# Mutating a minibinder against the molybdopterin synthase sulfur carrier subunit

The target is the molybdopterin synthase sulfur carrier subunit from Gammaproteobacteria.

Target sequence: MPDYTVLNIHYFASIREIVGKDSEHLELPSGASTVKDLVEHLSTVNPAFKSLVDSEKKILVAVNQTVADESCMLSKNDEVAFFPPMTGG

Starting binder sequence: SRAELERIAETIERRPRKLFERSENSPEARREAEKYHRRVLKLLKQAETADDERYAQTLSLAYFTFEDAIRKVAKAEGISPAELAALVQ

Co-folded model of the target and the binder:
């Protein structure tokens, strides 16, 4: 069987509004294993998400309720959250 | 500044407790509120030991985690998120 990772993805605030959904279950393609890979995959399959990535707005990511960077490895059934920065004050 | 972030953290701590303690909550709404309350408290504790950049990012996650809790509990209670947010302010 192809080796793949199923994820629980959550979109917050302005990202939710742009993407048009608050959550989804997503299968990463075989060979994809990091947050970077996930972002590239979403950009490929979701034009609204690609538009968000192509903008200069900062997108933050958390994996299992811990803020993560693009090199973070993803495991089956991980929760991944995309959210904007809360500007100070 | 770190001082501003600490003030924001204080406001973020109070509201999830109010949501959880609402007497009008149905059993489903209470379960959702409790789940999100625990998530927010965990995030705020993680933020205490973080540098300023990571602190701000973690507070953003906590803020939007609570915003999502409002949406979920409001749906379970059959009222608007704005109405519920005002009730737990």
């Amino acid at each position: 069987m192809p080796d793949y990772t199923v994820l629980n993805i959550h979109y917050f605030a302005s990202i939710r509004e742009i993407v048009g959904k608050d959550s989804e279950h997503l299968e990463l393609p075989s060979g994809a294993s990091t947050v970077k890979d996930l972002v590239e995959h979403l950009s490929t399959v979701n034009p609204a998400f690609k538009s968000l990535v192509d903008s200069e707005k900062k997108i933050l990511v958390a994996v299992n309720q811990t803020v993560a960077d693009e090199s973070c490895m993803l495991s089956k059934n991980d929760e991944v959250a995309f959210f904007p920065p809360m500007t100070g004050g | 500044s770190r001082a501003e972030l600490e003030r924001i953290a204080e406001t973020i701590e109070r509201r999830p407790r109010k949501l959880f303690e609402r007497s009008e909550n149905s059993p489903e709404a209470r379960r959702e509120a409790e789940k999100y309350h625990r998530r927010v408290l965990k995030l705020l504790k993680q933020a205490e030991t973080a540098d300023d950049e990571r602190y701000a990012q973690t507070l953003s996650l906590a803020y939007f985690t609570f915003e999502d809790a409002i949406r979920k509990v409001a749906k379970a209670e059959g009222i608007s998120p704005a109405e519920l947010a005002a009730l737990v302010q």

Every structure and binding outcome here comes from computation, and none has been measured.

## Trial 1: Q46A, Q57R and R71P

With Q46A, Q57R and R71P, the binder's predicted affinity falls sharply. In the starting design, which serves as the parent sequence, Gln46 grazes target Gln65 and Thr66, Gln57 rests against target Leu60 and Val67, and Arg71 forms a salt bridge with target Asp22. The variant cannot be placed reliably on the target. Proline may disrupt the binder's third helix, which supplies most of the interface, but the mutations are not tested separately.

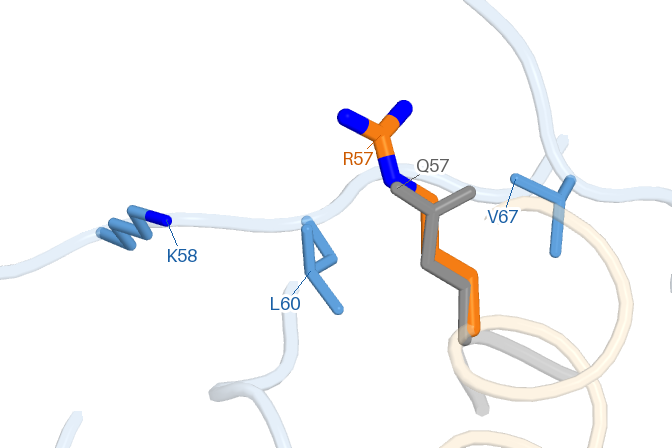
Q57R beside target Lys58, Leu60 and Val67, with the old side chain in gray, the new one in orange and target residues in blue. Each close-up shows one of several predicted models, with close polar atoms joined by dashes; the text goes by what most predictions agree on, which may be fewer bonds.

## Trial 2: I12F, Q57Y and T58F

With I12F, Q57Y and T58F, modelled binding comes out weaker than for the parent sequence. Binder Tyr57 adds a hydrogen bond to target Lys58, and Phe58 presses against target Val67. However, binder position 12 loses its light contact with target Met86, and Leu61 no longer lies against target Gln65. Larger aromatic side chains can add local contacts without improving the whole interface.

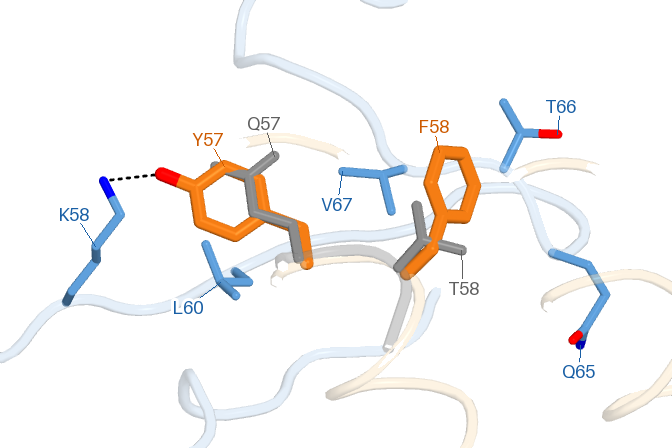
Q57Y and T58F with target Lys58, Leu60, Gln65, Thr66 and Val67.

## Trial 3: A74G

Judged against the parent sequence, A74G confers essentially no change in predicted binding and is not kept. Neither alanine nor glycine at this third-helix position makes a lasting contact with the target. Binder Ser60 loses its contact with target Pro85, apparently at little cost.

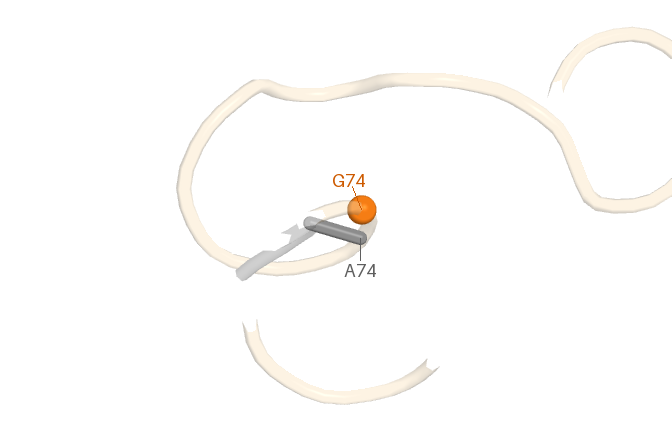
A74G, with no target residue near enough to show.

## Trial 4: R39N, T58F and S60F

The interface with R39N, T58F and S60F is predicted to be far worse than that of the parent sequence. On the binder's second helix, Asn39 stays against target Gln65 but lacks arginine's salt bridge to target Glu79. On the third, Phe58 meets target Thr66 and Val67, while Phe60 forfeits serine's hydrogen bond to the backbone of target Met86. Binder Arg54 and Leu61 also lose packing, suggesting that the new rings disturb the seating of the helix.

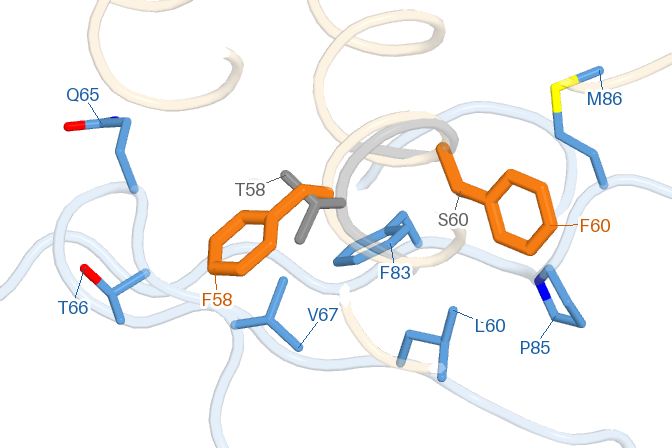
S60F and T58F among target Leu60, Thr66, Val67, Phe83, Pro85 and Met86.

## Trial 5: R39D

The computed change in binding for R39D is negligible, and the parent sequence stands. Binder Asp39 still touches target Gln65, but the charge reversal removes the salt bridge to target Glu79. Binder Gln46 meanwhile gains a hydrogen bond and packing with target Thr66. Either the bridge contributes little or these gains offset it.

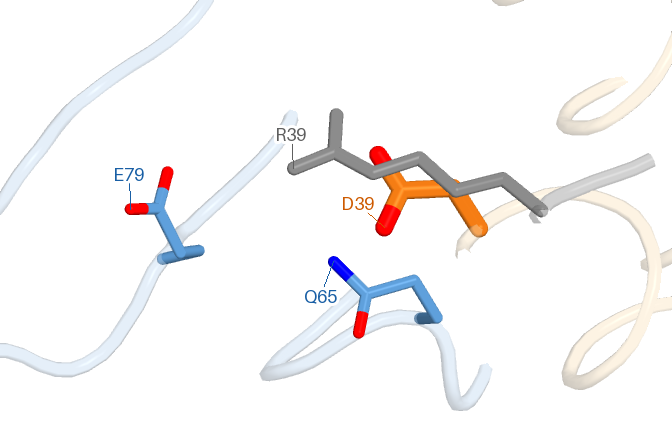
R39D with target Gln65 and Glu79.

## Trial 6: S60F

With S60F alone, predicted affinity falls. Binder Ser60 sits against target Phe83, Pro85 and Met86 and hydrogen-bonds to the Met86 backbone. Phenylalanine keeps those neighbours and reaches target Leu60, but it has no hydroxyl group. The added nonpolar contact apparently does not repay the lost bond or the cost of fitting a larger side chain.

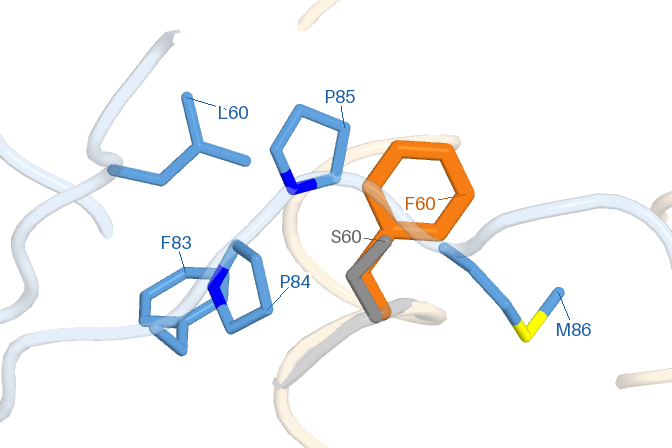
S60F with target Leu60, Phe83, Pro84, Pro85 and Met86.

## Trial 7: K18R, L61F and F64A

With K18R, L61F and F64A, modelled binding comes out stronger, and this variant becomes the parent sequence. Where binder Leu61 touches target Gln65 and Phe83, Phe61 also reaches Phe12, Ala62 and Ala81, covering a largely hydrophobic patch. One helical turn away, binder Ala64 keeps contact with target Phe12 but gives up Ala13, Phe83 and Pro84. Binder position 18 has no persistent target contact before or after.

In effect, the aromatic ring moves from position 64 to 61, where it may fit better. No single mutation can be credited, since all three arrive together.

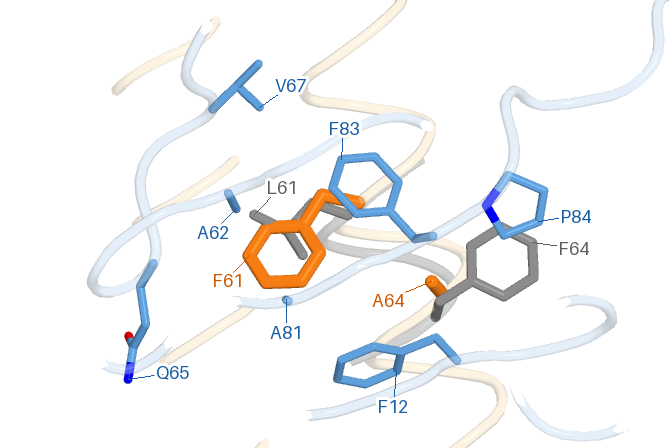
L61F and F64A among target Phe12, Ala62, Gln65, Ala81, Phe83 and Pro84.

## Trial 8: E67D

Relative to the new parent sequence, E67D confers no appreciable change in expected binding and is not adopted. Aspartate is one methylene shorter than glutamate, yet it preserves the salt bridge from the binder's third helix to target Arg16. Either length appears to serve.

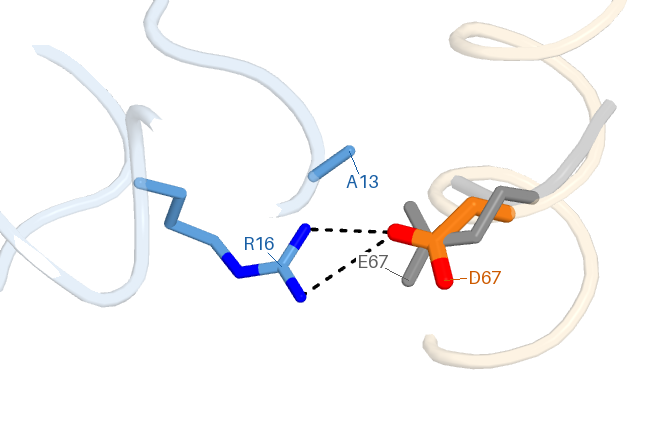
E67D with target Ala13 and Arg16.

## Trial 9: R54M, A64K and R71K

The interface with R54M, A64K and R71K is expected to be much poorer than that of the parent sequence. Before mutation, binder Arg54, Ala64 and Arg71 lie against target Val67, Phe12 and Arg16, respectively. Afterwards, no dependable binding arrangement emerges. A long, charged lysine facing hydrophobic target Phe12 is a plausible cause, though the other mutations may contribute.

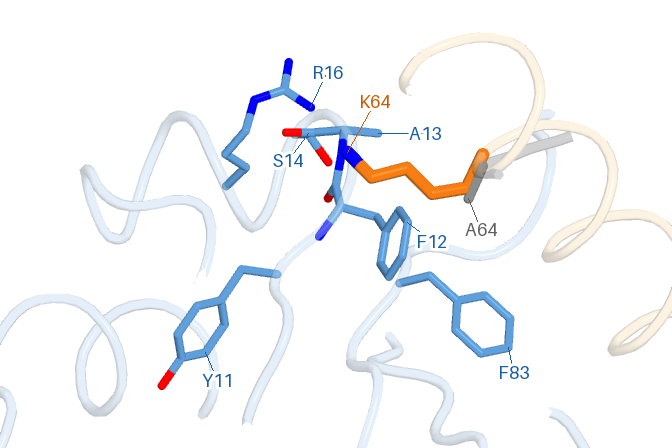
A64K, overlaid on the parent's pose, near target Phe12, Ala13, Arg16 and Phe83.

## Trial 10: E67Q

For E67Q, the predicted change in binding is close to none, so glutamate stays. Neutral binder Gln67 loses the salt bridge to target Arg16 and only brushes target Ala13. Elsewhere, binder Arg54 regains a hydrogen bond to the backbone of target Val67, and Arg71 its bridge to target Asp22. The bridge from position 67 seems dispensable, perhaps because these interactions compensate.

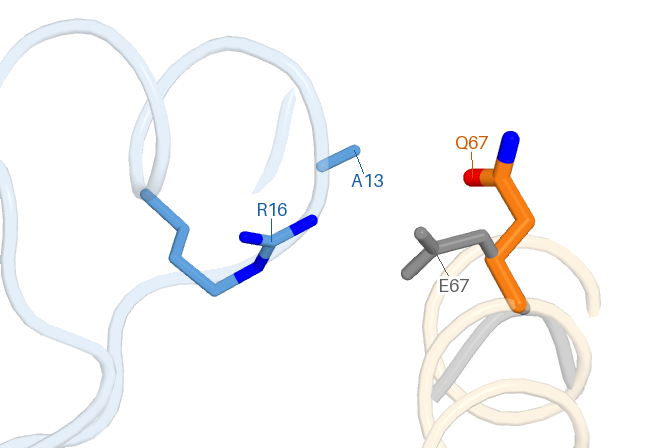
E67Q with target Ala13 and Arg16.

## Trial 11: E4Y, F61Y and E67Y

With E4Y, F61Y and E67Y, computed affinity drops steeply. The binder shifts on the target: its Tyr4 only grazes target Gly89, where glutamate sits more closely, and its Tyr67 loses the bridge to target Arg16. Binder Tyr61 keeps the same neighbours as phenylalanine but brings a hydroxyl into a mostly nonpolar site. Burying that group may be costly, although this trial does not isolate it.

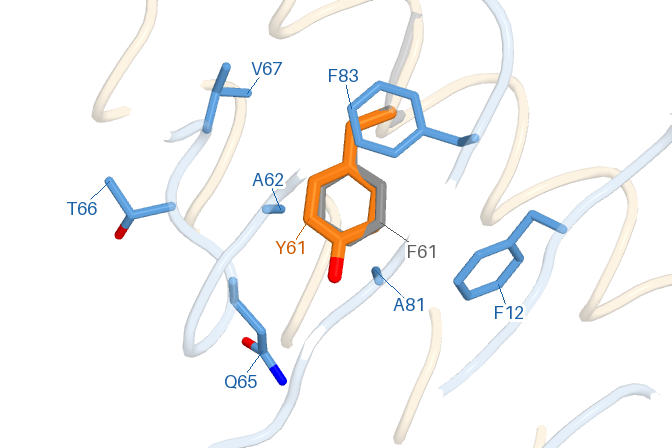
F61Y among target Phe12, Ala62, Gln65, Ala81 and Phe83.

## Trial 12: S60F, F61N and A64I

With S60F, F61N and A64I, predicted binding comes out far weaker than for the parent sequence. The complex is too uncertain to assign new contacts, but all three mutations alter the centre of the interface. S60F, unfavourable alone in trial 6, removes the hydroxyl that bonds to target Met86. F61N replaces the central ring with a small polar group, and A64I adds branched bulk facing target Phe12.

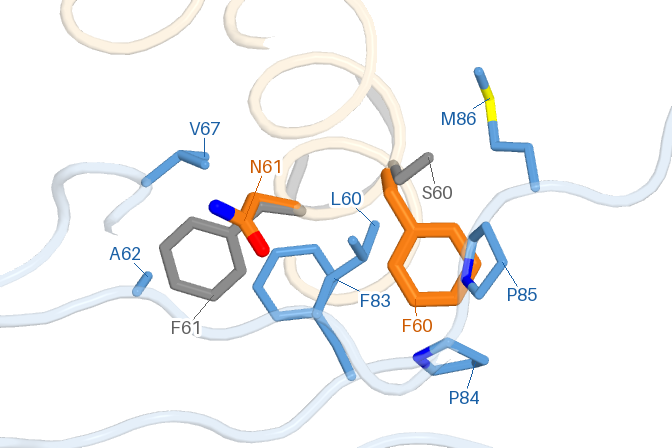
S60F and F61N, overlaid on the parent's pose, near target Leu60, Ala62, Phe83, Pro85 and Met86.

## Trial 13: R39D

Judged against the parent sequence, R39D confers improved predicted binding and is carried forward. Here binder Arg39 only skims target Gln65, whereas Asp39 hydrogen-bonds to it, a natural pairing of carboxylate and amide. Binder Gln46 also bonds to the backbone of target Gln65, Ser60 regains packing with target Met86, and Arg71 bridges to target Asp22.

The same mutation is neutral in trial 5, where it costs a salt bridge and forms no hydrogen bond to target Gln65. Its value appears to depend on the rest of the binder.

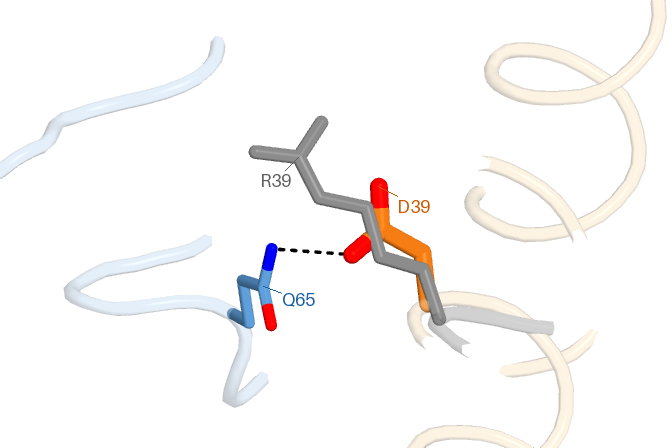
R39D with target Gln65.

## Trial 14: E24N, K45D and A69G

The modelled interface with E24N, K45D and A69G is worse than that of the updated parent sequence. None of these positions steadily touches the target, yet binder Asp39 and Gln46 lose hydrogen bonds to target Gln65 and Thr66, respectively. Position 24 lies in a loop, but 45 and 69 lie in helices, which aspartate and glycine tend to destabilize. The effect may therefore pass through the binder's fold.

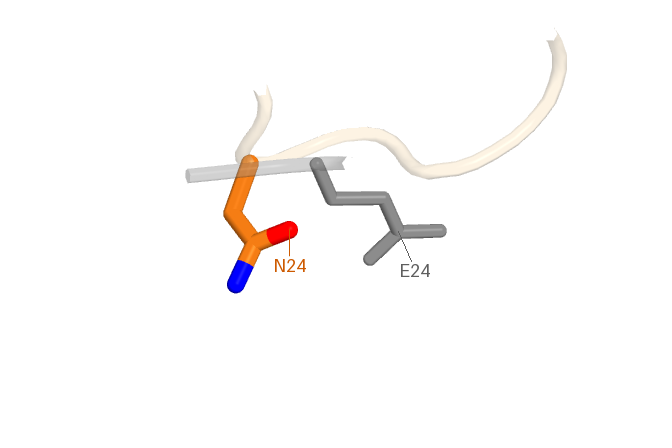
E24N, with no target residue close enough to draw.

## Trial 15: R71D

The predicted change in binding for R71D is a large decrease. Binder Arg71 lies against target Arg16 despite their like charges and bridges to target Asp22. After mutation, binder Asp71 and Asp68 both pair with target Arg16, but the bridge to Asp22 disappears. Binder Glu67 also loses its bridge to target Arg16, and Ala64 its contact with target Phe83.

The clustered acidic side chains may compete for the same partner. Removing an apparent repulsion can cost more than it gains.

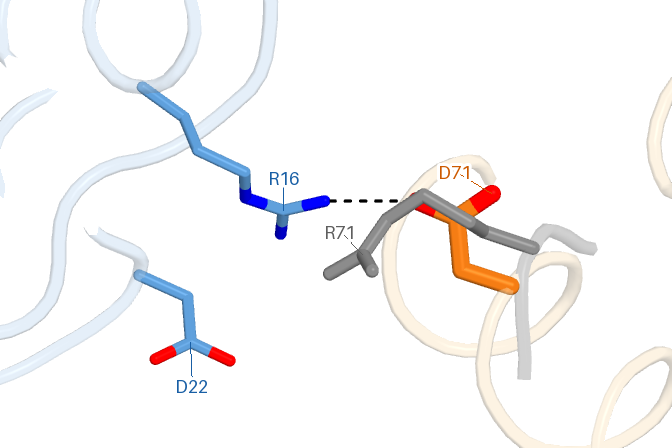
R71D with target Arg16 and Asp22.

## Trial 16: Y36A, A50L and E83R

With Y36A, A50L and E83R, expected affinity falls. These binder positions, in the second helix, a loop and the fourth helix, make no sustained target contact in either form. Although binder Thr65 and Asp68 gain contacts, Asp39 and Gln46 lose their hydrogen bonds to target Gln65 and Thr66. As in trial 14, changes away from the interface may displace the second helix.

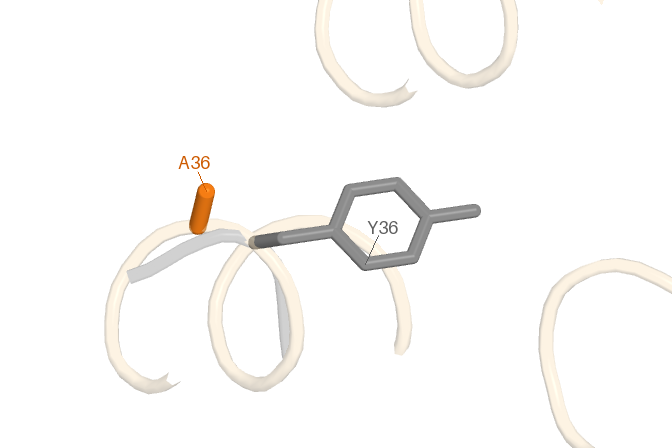
Y36A, with no target residue near enough to appear.

## Trial 17: T65V

With T65V, computed binding comes out weaker than for the parent sequence. The mutation exchanges a hydroxyl for a methyl group on the binder's third helix. Both side chains make only glancing contact with target Phe12, so the contacts do not explain the loss.

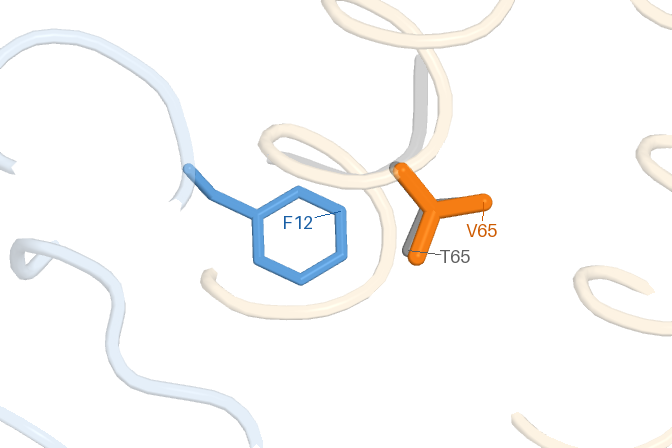
T65V with target Phe12.

## Trial 18: E21R

Compared with the parent sequence, E21R confers no real change in predicted binding and is not retained. Neither side chain at this first-helix position consistently reaches the target, which probably explains why the charge reversal is tolerated.

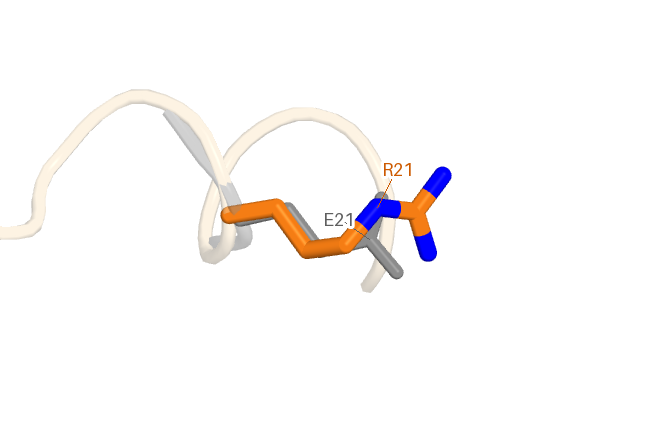
E21R, with no target residue within drawing range.

## The resulting design

The best design is that of trial 13, carrying K18R, R39D, L61F and F64A. It is predicted to bind far better than the starting design, and its interface is modelled with confidence.

Final binder sequence: SRAELERIAETIERRPRRLFERSENSPEARREAEKYHRDVLKLLKQAETADDERYAQTLSFAYATFEDAIRKVAKAEGISPAELAALVQ

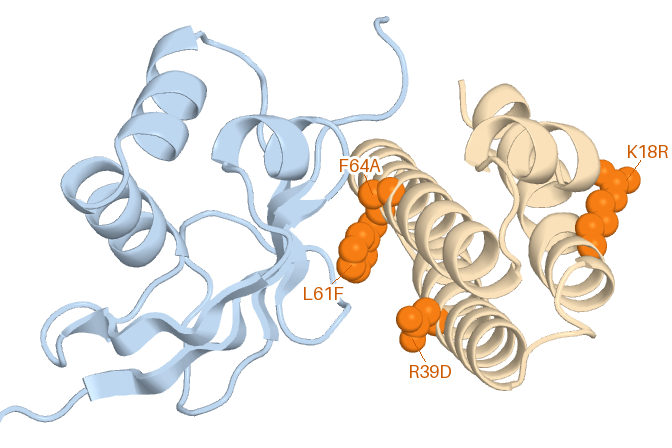
The final complex, with the target in pale blue, the binder in pale orange and side chains that differ from the start as orange spheres.

## What this target wants from a binder

The predictions favor a helix laid across the hydrophobic surface around target Phe12 and Phe83. At its centre they favor phenylalanine at binder position 61 together with a small alanine at 64, and a serine at 60 that can hydrogen-bond to the backbone of target Met86. Binder Ile8, Leu59 and Tyr63 surround that methionine, while Arg54 and Gln57 cover target Val67.

At the polar edges, the predictions favor arginine at binder position 71, paired with target Asp22. Once the centre carries Phe61 and Ala64, they also favor aspartate at 39, which joins binder Gln46 in hydrogen bonding to the target's Gln65–Thr66 segment. Binder position 67 is more permissive, accepting glutamate, aspartate or glutamine.

The single changes to avoid in the binder are phenylalanine at 60, aspartate at 71 and valine at 65. Less certainly, because the evidence comes from combined mutations, the predictions also disfavor polar groups at 61, lysine or isoleucine at 64, proline in the binding helix, and changes away from the interface that cost the second helix its hydrogen bonds to the target.